The target is a WGR domain-containing protein, or possibly one domain of it, from a Candidatus Competibacteraceae bacterium: MNQEVQPWVRLRWEKSTRHYEACLHPDLWGEWMLTVGWGRRGTRLGQMRDRPCASYAEGAARLAAVGKRRAQRGYRTVPGC

The starting binder is an antibody Fv, numbered sequentially along each chain: VH: EVQLQQSGVELVRAGSSVKMSCKASGYSVNVLGINWVKQRPGQGLEWIGYNFELVGLTTYNEKFKGKTTLTVDKSSNTAYMQLRSLTSEDSAVYFCARSRPNVNLGTLAYWGQGTTLTVSS VL: DIQMTQIPSSLSASLGDRVSISCRASQDISNYLNWYQQKPDGTIKLLIYFASKLFSGVPSRFSGSGSGTDYSLTISNLEQEDIATYFCQQTKEYPLTFGGGTKLEIK

Predicted starting complex, target first:
């Protein structure tokens, strides 16, 4: 079994005129962060929130939970940028 | 080096089910997920669905919902696609494919060699 | 769903020629457009992504262009190994969709 490659993961969901994004990435100090942003599609208007994660695995689990909640709220996933 | 190695030729009867495999090497089957694509003889490509097990994301083309189930076995580093209630319309070559970092999730950078399915009546 | 229309369906050309293949989307796909090559043995490789970016290891005689709904793949200085079927694909939204393909033969 390979030691896991830990790539950045960017997921995006859309509903009507709104979007929601989540990115699991390292910060400047190498700590895993989950950055969540939302707003209107096609504008720079919106909100962002950062949450440090204890590990990549915790970050991935929280990202999965975000996706589940977006689906419950009627968002659809898109391939992203 | 990333490789996706698919199971071999399948000849099955109509009405039955088949489960074909896509074994990853070089990277975990979790990383960036696995897409599945259908190609009927002499025809184009149809995207079936995408399973990104690490983040619990599964997305199916509506045409294949109910027909297909996409799963992953992390211990064997293998993705699976099950097709059920087979008909002659399911006779095709089936590819698995995956993205890479720094391109979007729909960009299929690495492809398996394909599994040929023939459904007989 | 975004429909992809690819023209021509087949193409015959000579070694050394320059050819172009057209791909049109039913709506704006904002350069989320890829090109793939399928060799006669069935193997598939990515050539171009994001409309114009050359994938690693692909010869520079392959180039992509376009924007909005209209895109093209150009192959300069055709070689024997370029005998293949070429597919475009949009990645703007799910379901991912492909063009019908262009079969290239060398005469």
């Amino acid at each position: 079994m390979n030691q896991e490659v830990q790539p950045w993961v960017r997921l995006r969901w859309e509903k009507s005129t709104r979007h929601y994004e989540a990115c699991l990435h390292p910060d400047l100090w190498g700590e895993w962060m989950l950055t969540v942003g939302w707003g209107r599609r096609g504008t720079r208007l919106g909100q962002m929130r950062d949450r440090p994660c204890a590990s990549y695995a915790e970050g991935a689990a929280r990202l999965a939970a975000v996706g589940k909640r977006r689906a419950q709220r009627g968002y659809r996933t898109v391939p992203g940028c | 080096e990333v490789q996706l190695q698919q199971s071999g030729v399948e000849l099955v009867r109509a009405g039955s089910s088949v489960k074909m495999s896509c074994k990853a090497s070089g990277y975990s089957v979790n990383v960036l997920g696995i897409n599945w694509v259908k190609q009927r003889p002499g025809q184009g490509l149809e995207w079936i669905g995408y399973n990104f097990e690490l983040v619990g994301l599964t997305t199916y083309n509506e045409k294949f919902k109910g027909k297909t189930t996409l799963t992953v076995d992390k211990s064997s580093n293998t993705a699976y696609m099950q097709l059920r209630s087979l008909t002659s319309e399911d006779s095709a070559v089936y590819f698995c494919a995956r993205s890479r970092p720094n391109v979007n999730l729909g960009t299929l950078a690495y492809w398996g060699q394909g599994t040929t399915l023939t459904v007989s009546s | 769903d975004i429909q992809m229309t690819q023209i021509p369906s087949s193409l015959s050309a000579s070694l050394g020629d320059r050819v172009s293949i057209s791909c049109r989307a039913s709506q704006d796909i904002s350069n989320y457009l890829n090109w793939y090559q399928q060799k006669p043995d069935g193997t598939i490789k990515l050539l171009i992504y994001f409309a114009s970016k050359l994938f690693s290891g692909v010869p520079s005689r392959f180039s992509g262009s376009g924007s909005g709904t209209d895109y093209s793949l150009t192959i300069s200085n055709l070689e024997q190994e370029d005998i293949a079927t070429y597919f475009c694909q949009q990645t703007k939204e799910y379901p991912l969709t492909f063009g019908g393909g262009t079969k290239l033969e060398i005469k």

The site combines a target strand around Val9 and Leu11, a helical face bearing Tyr56, Ala60 and Leu63, and loops near both termini. The heavy chain covers the strand, helix and N-terminal loop, and both chains meet the C-terminal tail around Pro79. All structures and binding effects here come from computation, not experiment.

The first step is heavy L105H, in CDR-H3, where leucine packs on target Pro79 and shares a backbone hydrogen bond with it. The variant ranks better and becomes the working design. His105 keeps both interactions, touches target Leu11 and hydrogen-bonds to the backbone of target Arg10. Bridging tail and strand probably outweighs a lost contact between heavy Asn104 and target Cys81.

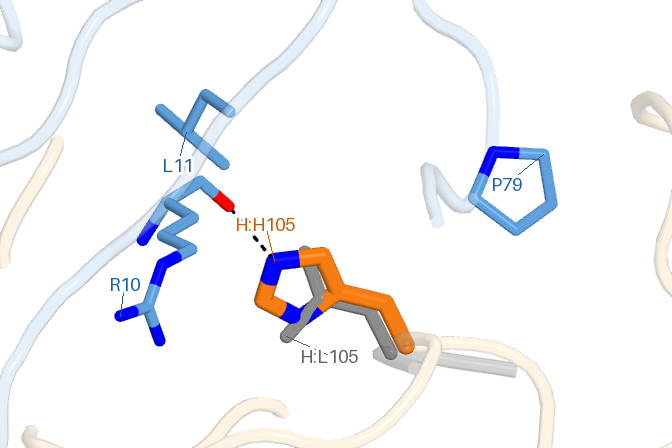
Heavy L105H beside target Arg10, Leu11 and Pro79, with the old side chain gray, the new one orange and the target blue. Throughout, dashed lines are the polar contacts of just the one model drawn; only those that persist from model to model count as bonds in the text.

Next, heavy V31F and L54V accompany light Y32K and Y94R. In that order, the original residues touch target Pro7, Tyr56 and Ala60, Cys81, and Thr77 through Pro79. The predicted loss is large, and the complex cannot be modelled reliably. Placing two positive charges where aromatic rings packed may be costly, but no substitution can be singled out.

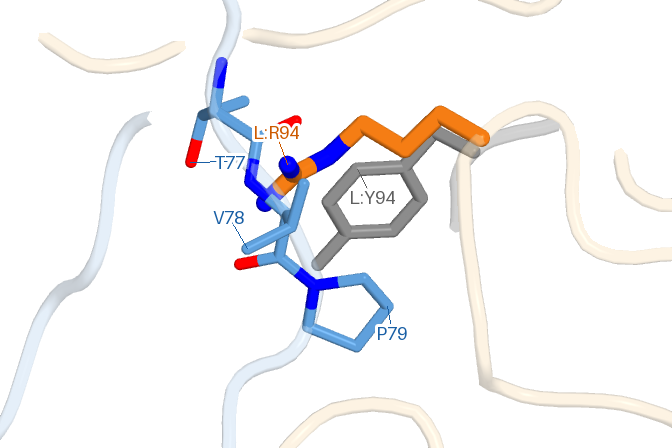
Light Y94R, overlaid on the working design's pose, with target Thr77, Val78 and Pro79.

Heavy F52Y, L54F and L57I then alter CDR-H2, where Phe52 rests on target Val9 and Leu11, Leu54 on the helix, and Leu57 on target Thr77. Predicted affinity decreases sharply. Those contacts all survive, and Phe54 and Ile57 additionally reach target Val9 and Leu11, respectively, so the contacts leave the decline unexplained.

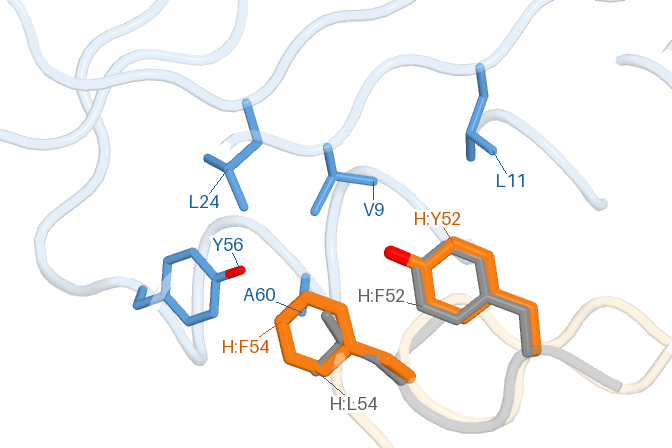
Heavy L54F and F52Y with target Val9, Leu11, Tyr56 and Ala60.

The fourth step combines heavy Y27F, L32G and V55I with light Y94V. Heavy Tyr27 touches target Val5, Leu32 has no stable partner, and Val55 sits against target Leu11, Leu63 and Ala64, while light Tyr94 lies along the tail. The combination ranks far worse and yields no trustworthy placement, leaving the cause open.

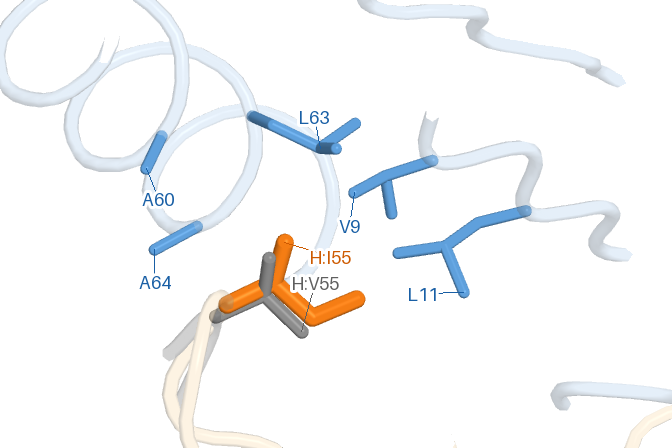
Heavy V55I, overlaid on the working design's pose, near target Leu11, Leu63 and Ala64.

Light L96F enlarges a CDR-L3 residue that only grazes target Pro79. It is predicted to impair binding severely, and no dependable complex emerges. The ring may be too bulky for the space beside the proline.

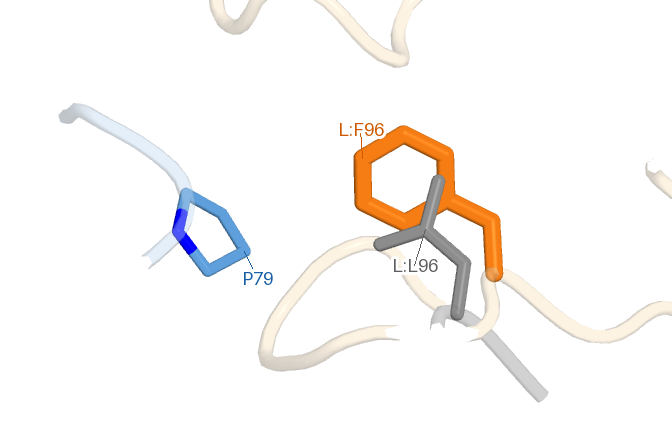
Light L96F next to target Pro79.

Light Y94V now appears alone, replacing the ring that spans target Thr77, Val78 and Pro79. This too ranks far worse, with the binding geometry uncertain. Valine is probably too short to cover that stretch, and this substitution could account for the fourth step's result by itself.

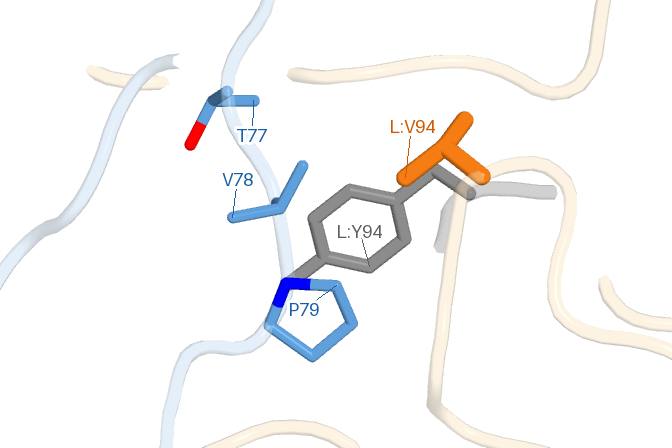
Light Y94V, overlaid on the working design's pose, along target Thr77 to Pro79.

Heavy V31W, L54F and P101W introduce aromatic rings together. Val31 and Pro101 both pack against target Pro7, and Leu54 against the helix. A large predicted loss follows, without a credible docked structure. Two tryptophans might crowd Pro7, although L54F also belonged to an earlier unfavorable set.

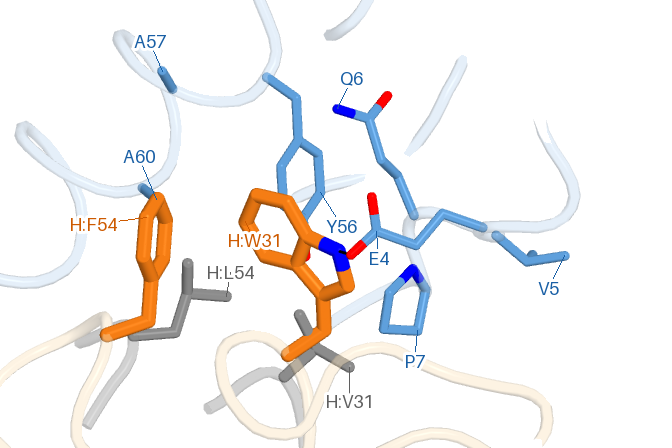
Heavy V31W and L54F near target Pro7, Tyr56 and Ala60.

Heavy V55T swaps a methyl for a hydroxyl in the side chain facing target Leu11, Leu63 and Ala64. Predicted affinity decreases. Threonine retains both leucines but loses Ala64. Since its shape resembles valine's, the likely cost is a polar group in a hydrophobic patch.

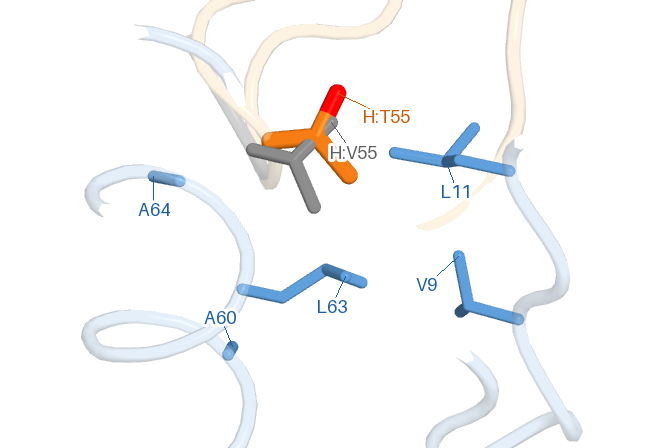
Heavy V55T facing target Leu11, Leu63 and Ala64.

The ninth step brings heavy N30H, L54R and N102D. Asn30 has no consistent contact, Leu54 lies on target Tyr56 and Ala60, and Asn102 brushes target Trp8. The trio ranks worse. Arg54 keeps its helix partners, but neither His30 nor Asp102 engages the target. Heavy Tyr27 also loses target Val5, and heavy Val55 loses target Ala64, suggesting a looser fit.

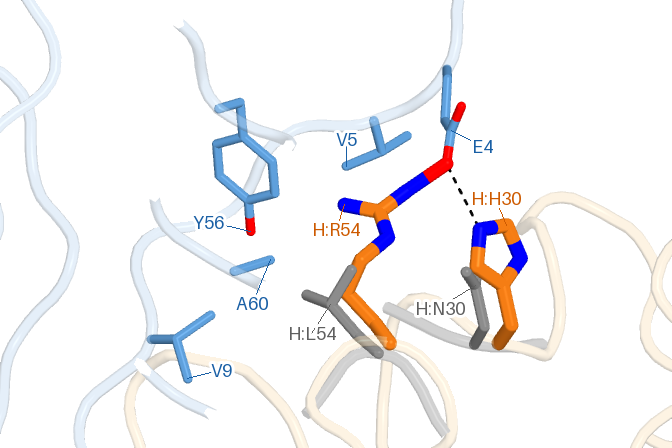
Heavy L54R and N30H near target Val5, Tyr56 and Ala60.

Light K92Y removes a positive charge lying close to the likewise positive target Arg41. The result is a predicted loss. Tyr92 does hydrogen-bond to Arg41, so the contacts offer no explanation: relieving a repulsion and adding a bond need not improve a design.

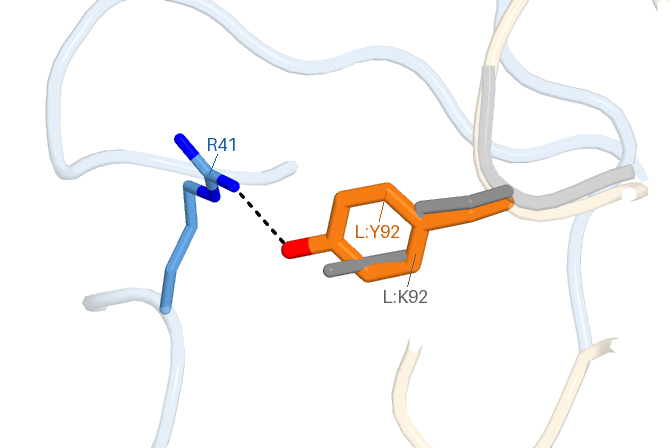
Light K92Y beside target Arg41.

Heavy Y27R changes the CDR-H1 residue resting on target Val5. The ranking is essentially unchanged, and the substitution is not kept. Arginine still packs on Val5, probably through its aliphatic stem. A new backbone bond from heavy Pro101 to target Arg10 may offset two lost contacts: heavy Phe52 with target Leu11, and the salt bridge from light Glu93 to target Arg76.

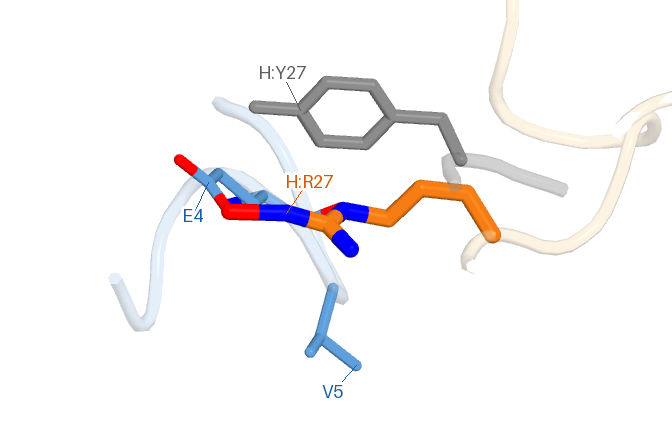
Heavy Y27R near target Glu4 and Val5.

Heavy F52W, N102D and H105I are then joined by light Y94F. Phe52 covers target Val9 and Leu11, Asn102 skims target Trp8, His105 links strand to tail, and Tyr94 lines the tail. The set is predicted to impair binding greatly. Trp52 and Phe94 preserve their packing, but Asp102 disengages and Ile105 retains only packing on target Pro79. Losing the histidine's hydrogen bonds plausibly contributes, as may reduced CDR-H2 contact with the helix.

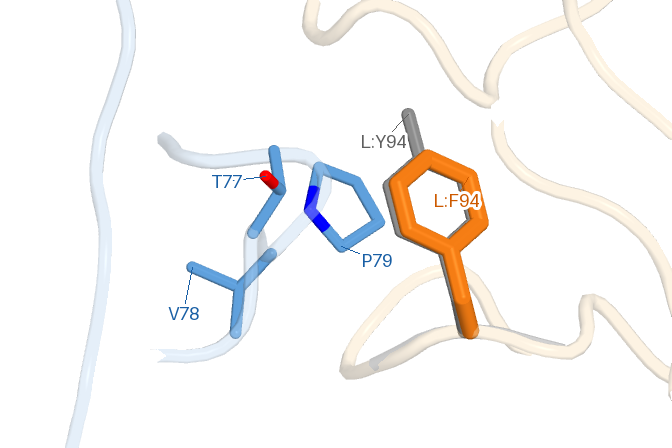
Light Y94F along target Thr77, Val78 and Pro79.

Light T91M, K92L and E93K rework CDR-L3, where Thr91 just reaches target Pro79, Lys92 sits near target Arg41, and Glu93 pairs with target Arg76. This variant ranks worse. Met91 packs on Pro79 and forms a backbone bond with target Gly80, while Leu92 and Lys93 only graze the tail. The charge reversal removes the salt bridge and is a reasonable suspect, but neighboring contacts also shift, and heavy Val55 loses target Leu11.

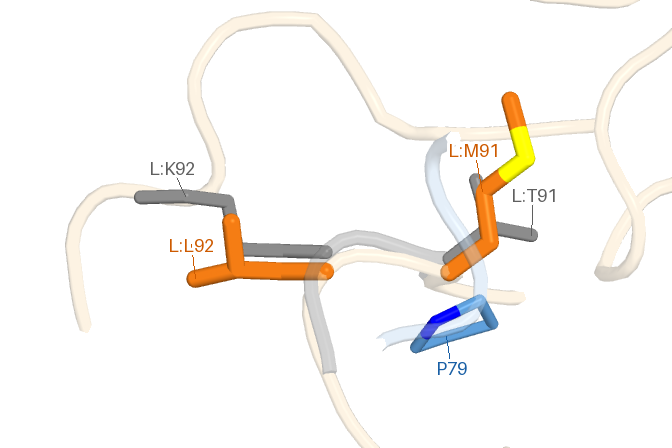
Light T91M and K92L near target Pro79.

The next step combines heavy F52L and V103E with light K92L. Phe52 packs on target Val9 and Leu11, Val103 has no regular partner, and Lys92 neighbors target Arg41. Predicted affinity increases, and all three enter the working design. Leu52 now touches the strand only lightly, Glu103 makes no lasting contact, and Leu92 brushes target Val78 and Pro79. Light Leu96 settles onto Pro79, though heavy His105 loses Leu11. Less bulk and less repulsion may ease the fit, but their shares cannot be separated.

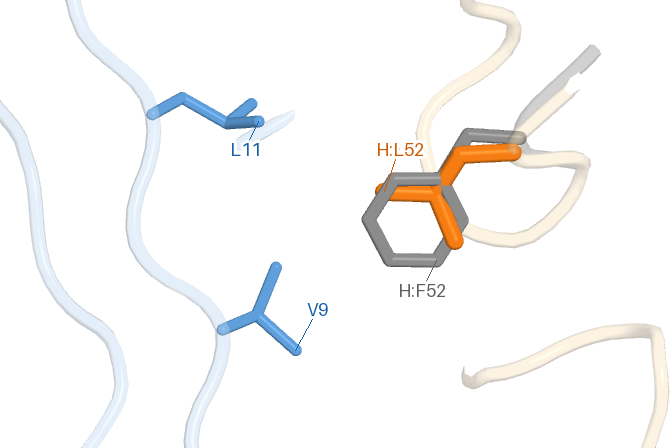
Heavy F52L beside target Val9 and Leu11.

Heavy S28I, V31T and R100L follow, together with light T91M. Ser28 and Arg100 lack stable target contacts, Val31 rests on target Pro7, and Thr91 is at the edge of target Pro79. The outcome is a predicted gain, and all four carry forward. Ile28 skims target Asn2 through Glu4, Thr31 keeps Pro7, Met91 packs on Pro79, and Leu100 stays uninvolved. Heavy Asn102 exchanges its previous hydrogen bond to target Arg10 for bonds to the backbones of Trp8 and Arg10, and heavy Glu103 packs on Trp8. Although heavy Tyr27 and Asn104 each lose a contact, CDR-H3 seems better seated along the strand. No one substitution can claim the credit.

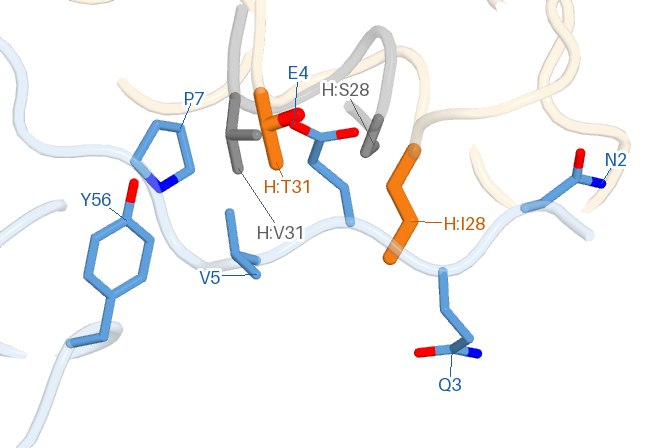
Heavy V31T and S28I near target Asn2, Gln3, Glu4 and Pro7.

Light F55Y adds a hydroxyl to a CDR-L2 residue with no persistent target contact. It ranks about the same and is left out. Tyr55 likewise stays unengaged, which fits the neutral result.

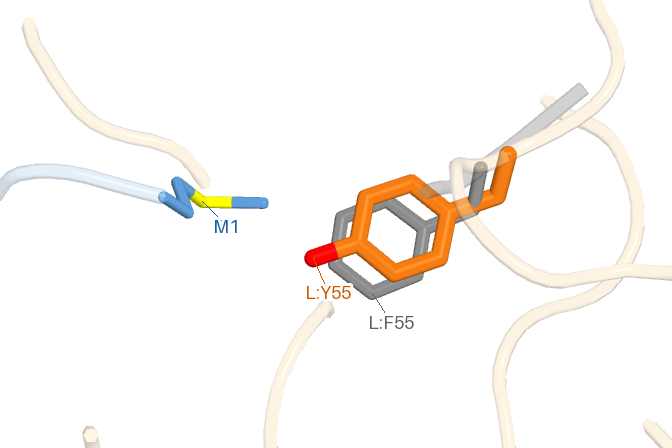
Light F55Y with target Met1.

The best design overall carries heavy S28I, V31T, F52L, R100L, V103E and L105H, plus light T91M and K92L: VH: EVQLQQSGVELVRAGSSVKMSCKASGYIVNTLGINWVKQRPGQGLEWIGYNLELVGLTTYNEKFKGKTTLTVDKSSNTAYMQLRSLTSEDSAVYFCARSLPNENHGTLAYWGQGTTLTVSS VL: DIQMTQIPSSLSASLGDRVSISCRASQDISNYLNWYQQKPDGTIKLLIYFASKLFSGVPSRFSGSGSGTDYSLTISNLEQEDIATYFCQQMLEYPLTFGGGTKLEIK

It ranks far better than the start, and its interface is predicted with confidence. In this model, heavy Glu103 also forms a salt bridge with target Arg10.

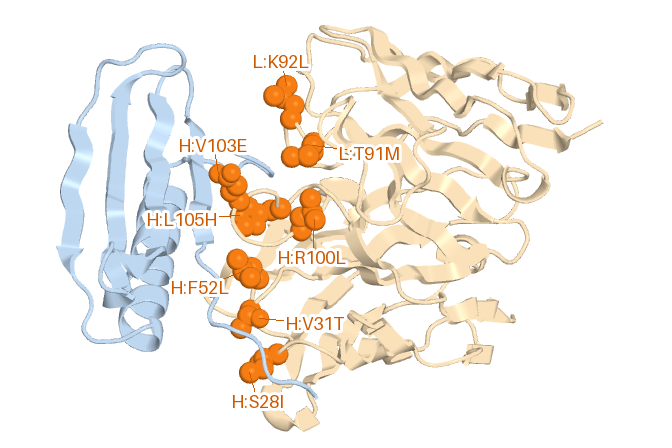
The complete final complex, target pale blue and binder pale orange, with side chains that differ from the start as orange spheres.

The predictions favor a binder that grips both the target's strand and its tail. Heavy 105 suits histidine, which packs on target Pro79 while hydrogen-bonding to the Arg10 backbone. Beside it, heavy Asn102 bonds to the strand's backbone and Glu103 complements Arg10. The tail favors an aromatic ring at light 94, with tyrosine the best supported, and flexible hydrophobic side chains around Pro79, namely light Met91 and Leu96. Moderate-sized aliphatic residues at heavy 54, 55 and 57 cover the helix and target Leu11, while a small residue at heavy 31 meets target Pro7.

The clearest things to avoid are valine at light 94, phenylalanine at light 96, tyrosine at light 92 and a polar group at heavy 55. Larger rings at heavy 31, 52, 54 and 101, aspartate at heavy 102 and lysine at light 93 also look unfavorable in the predictions, though they were tried only in combination.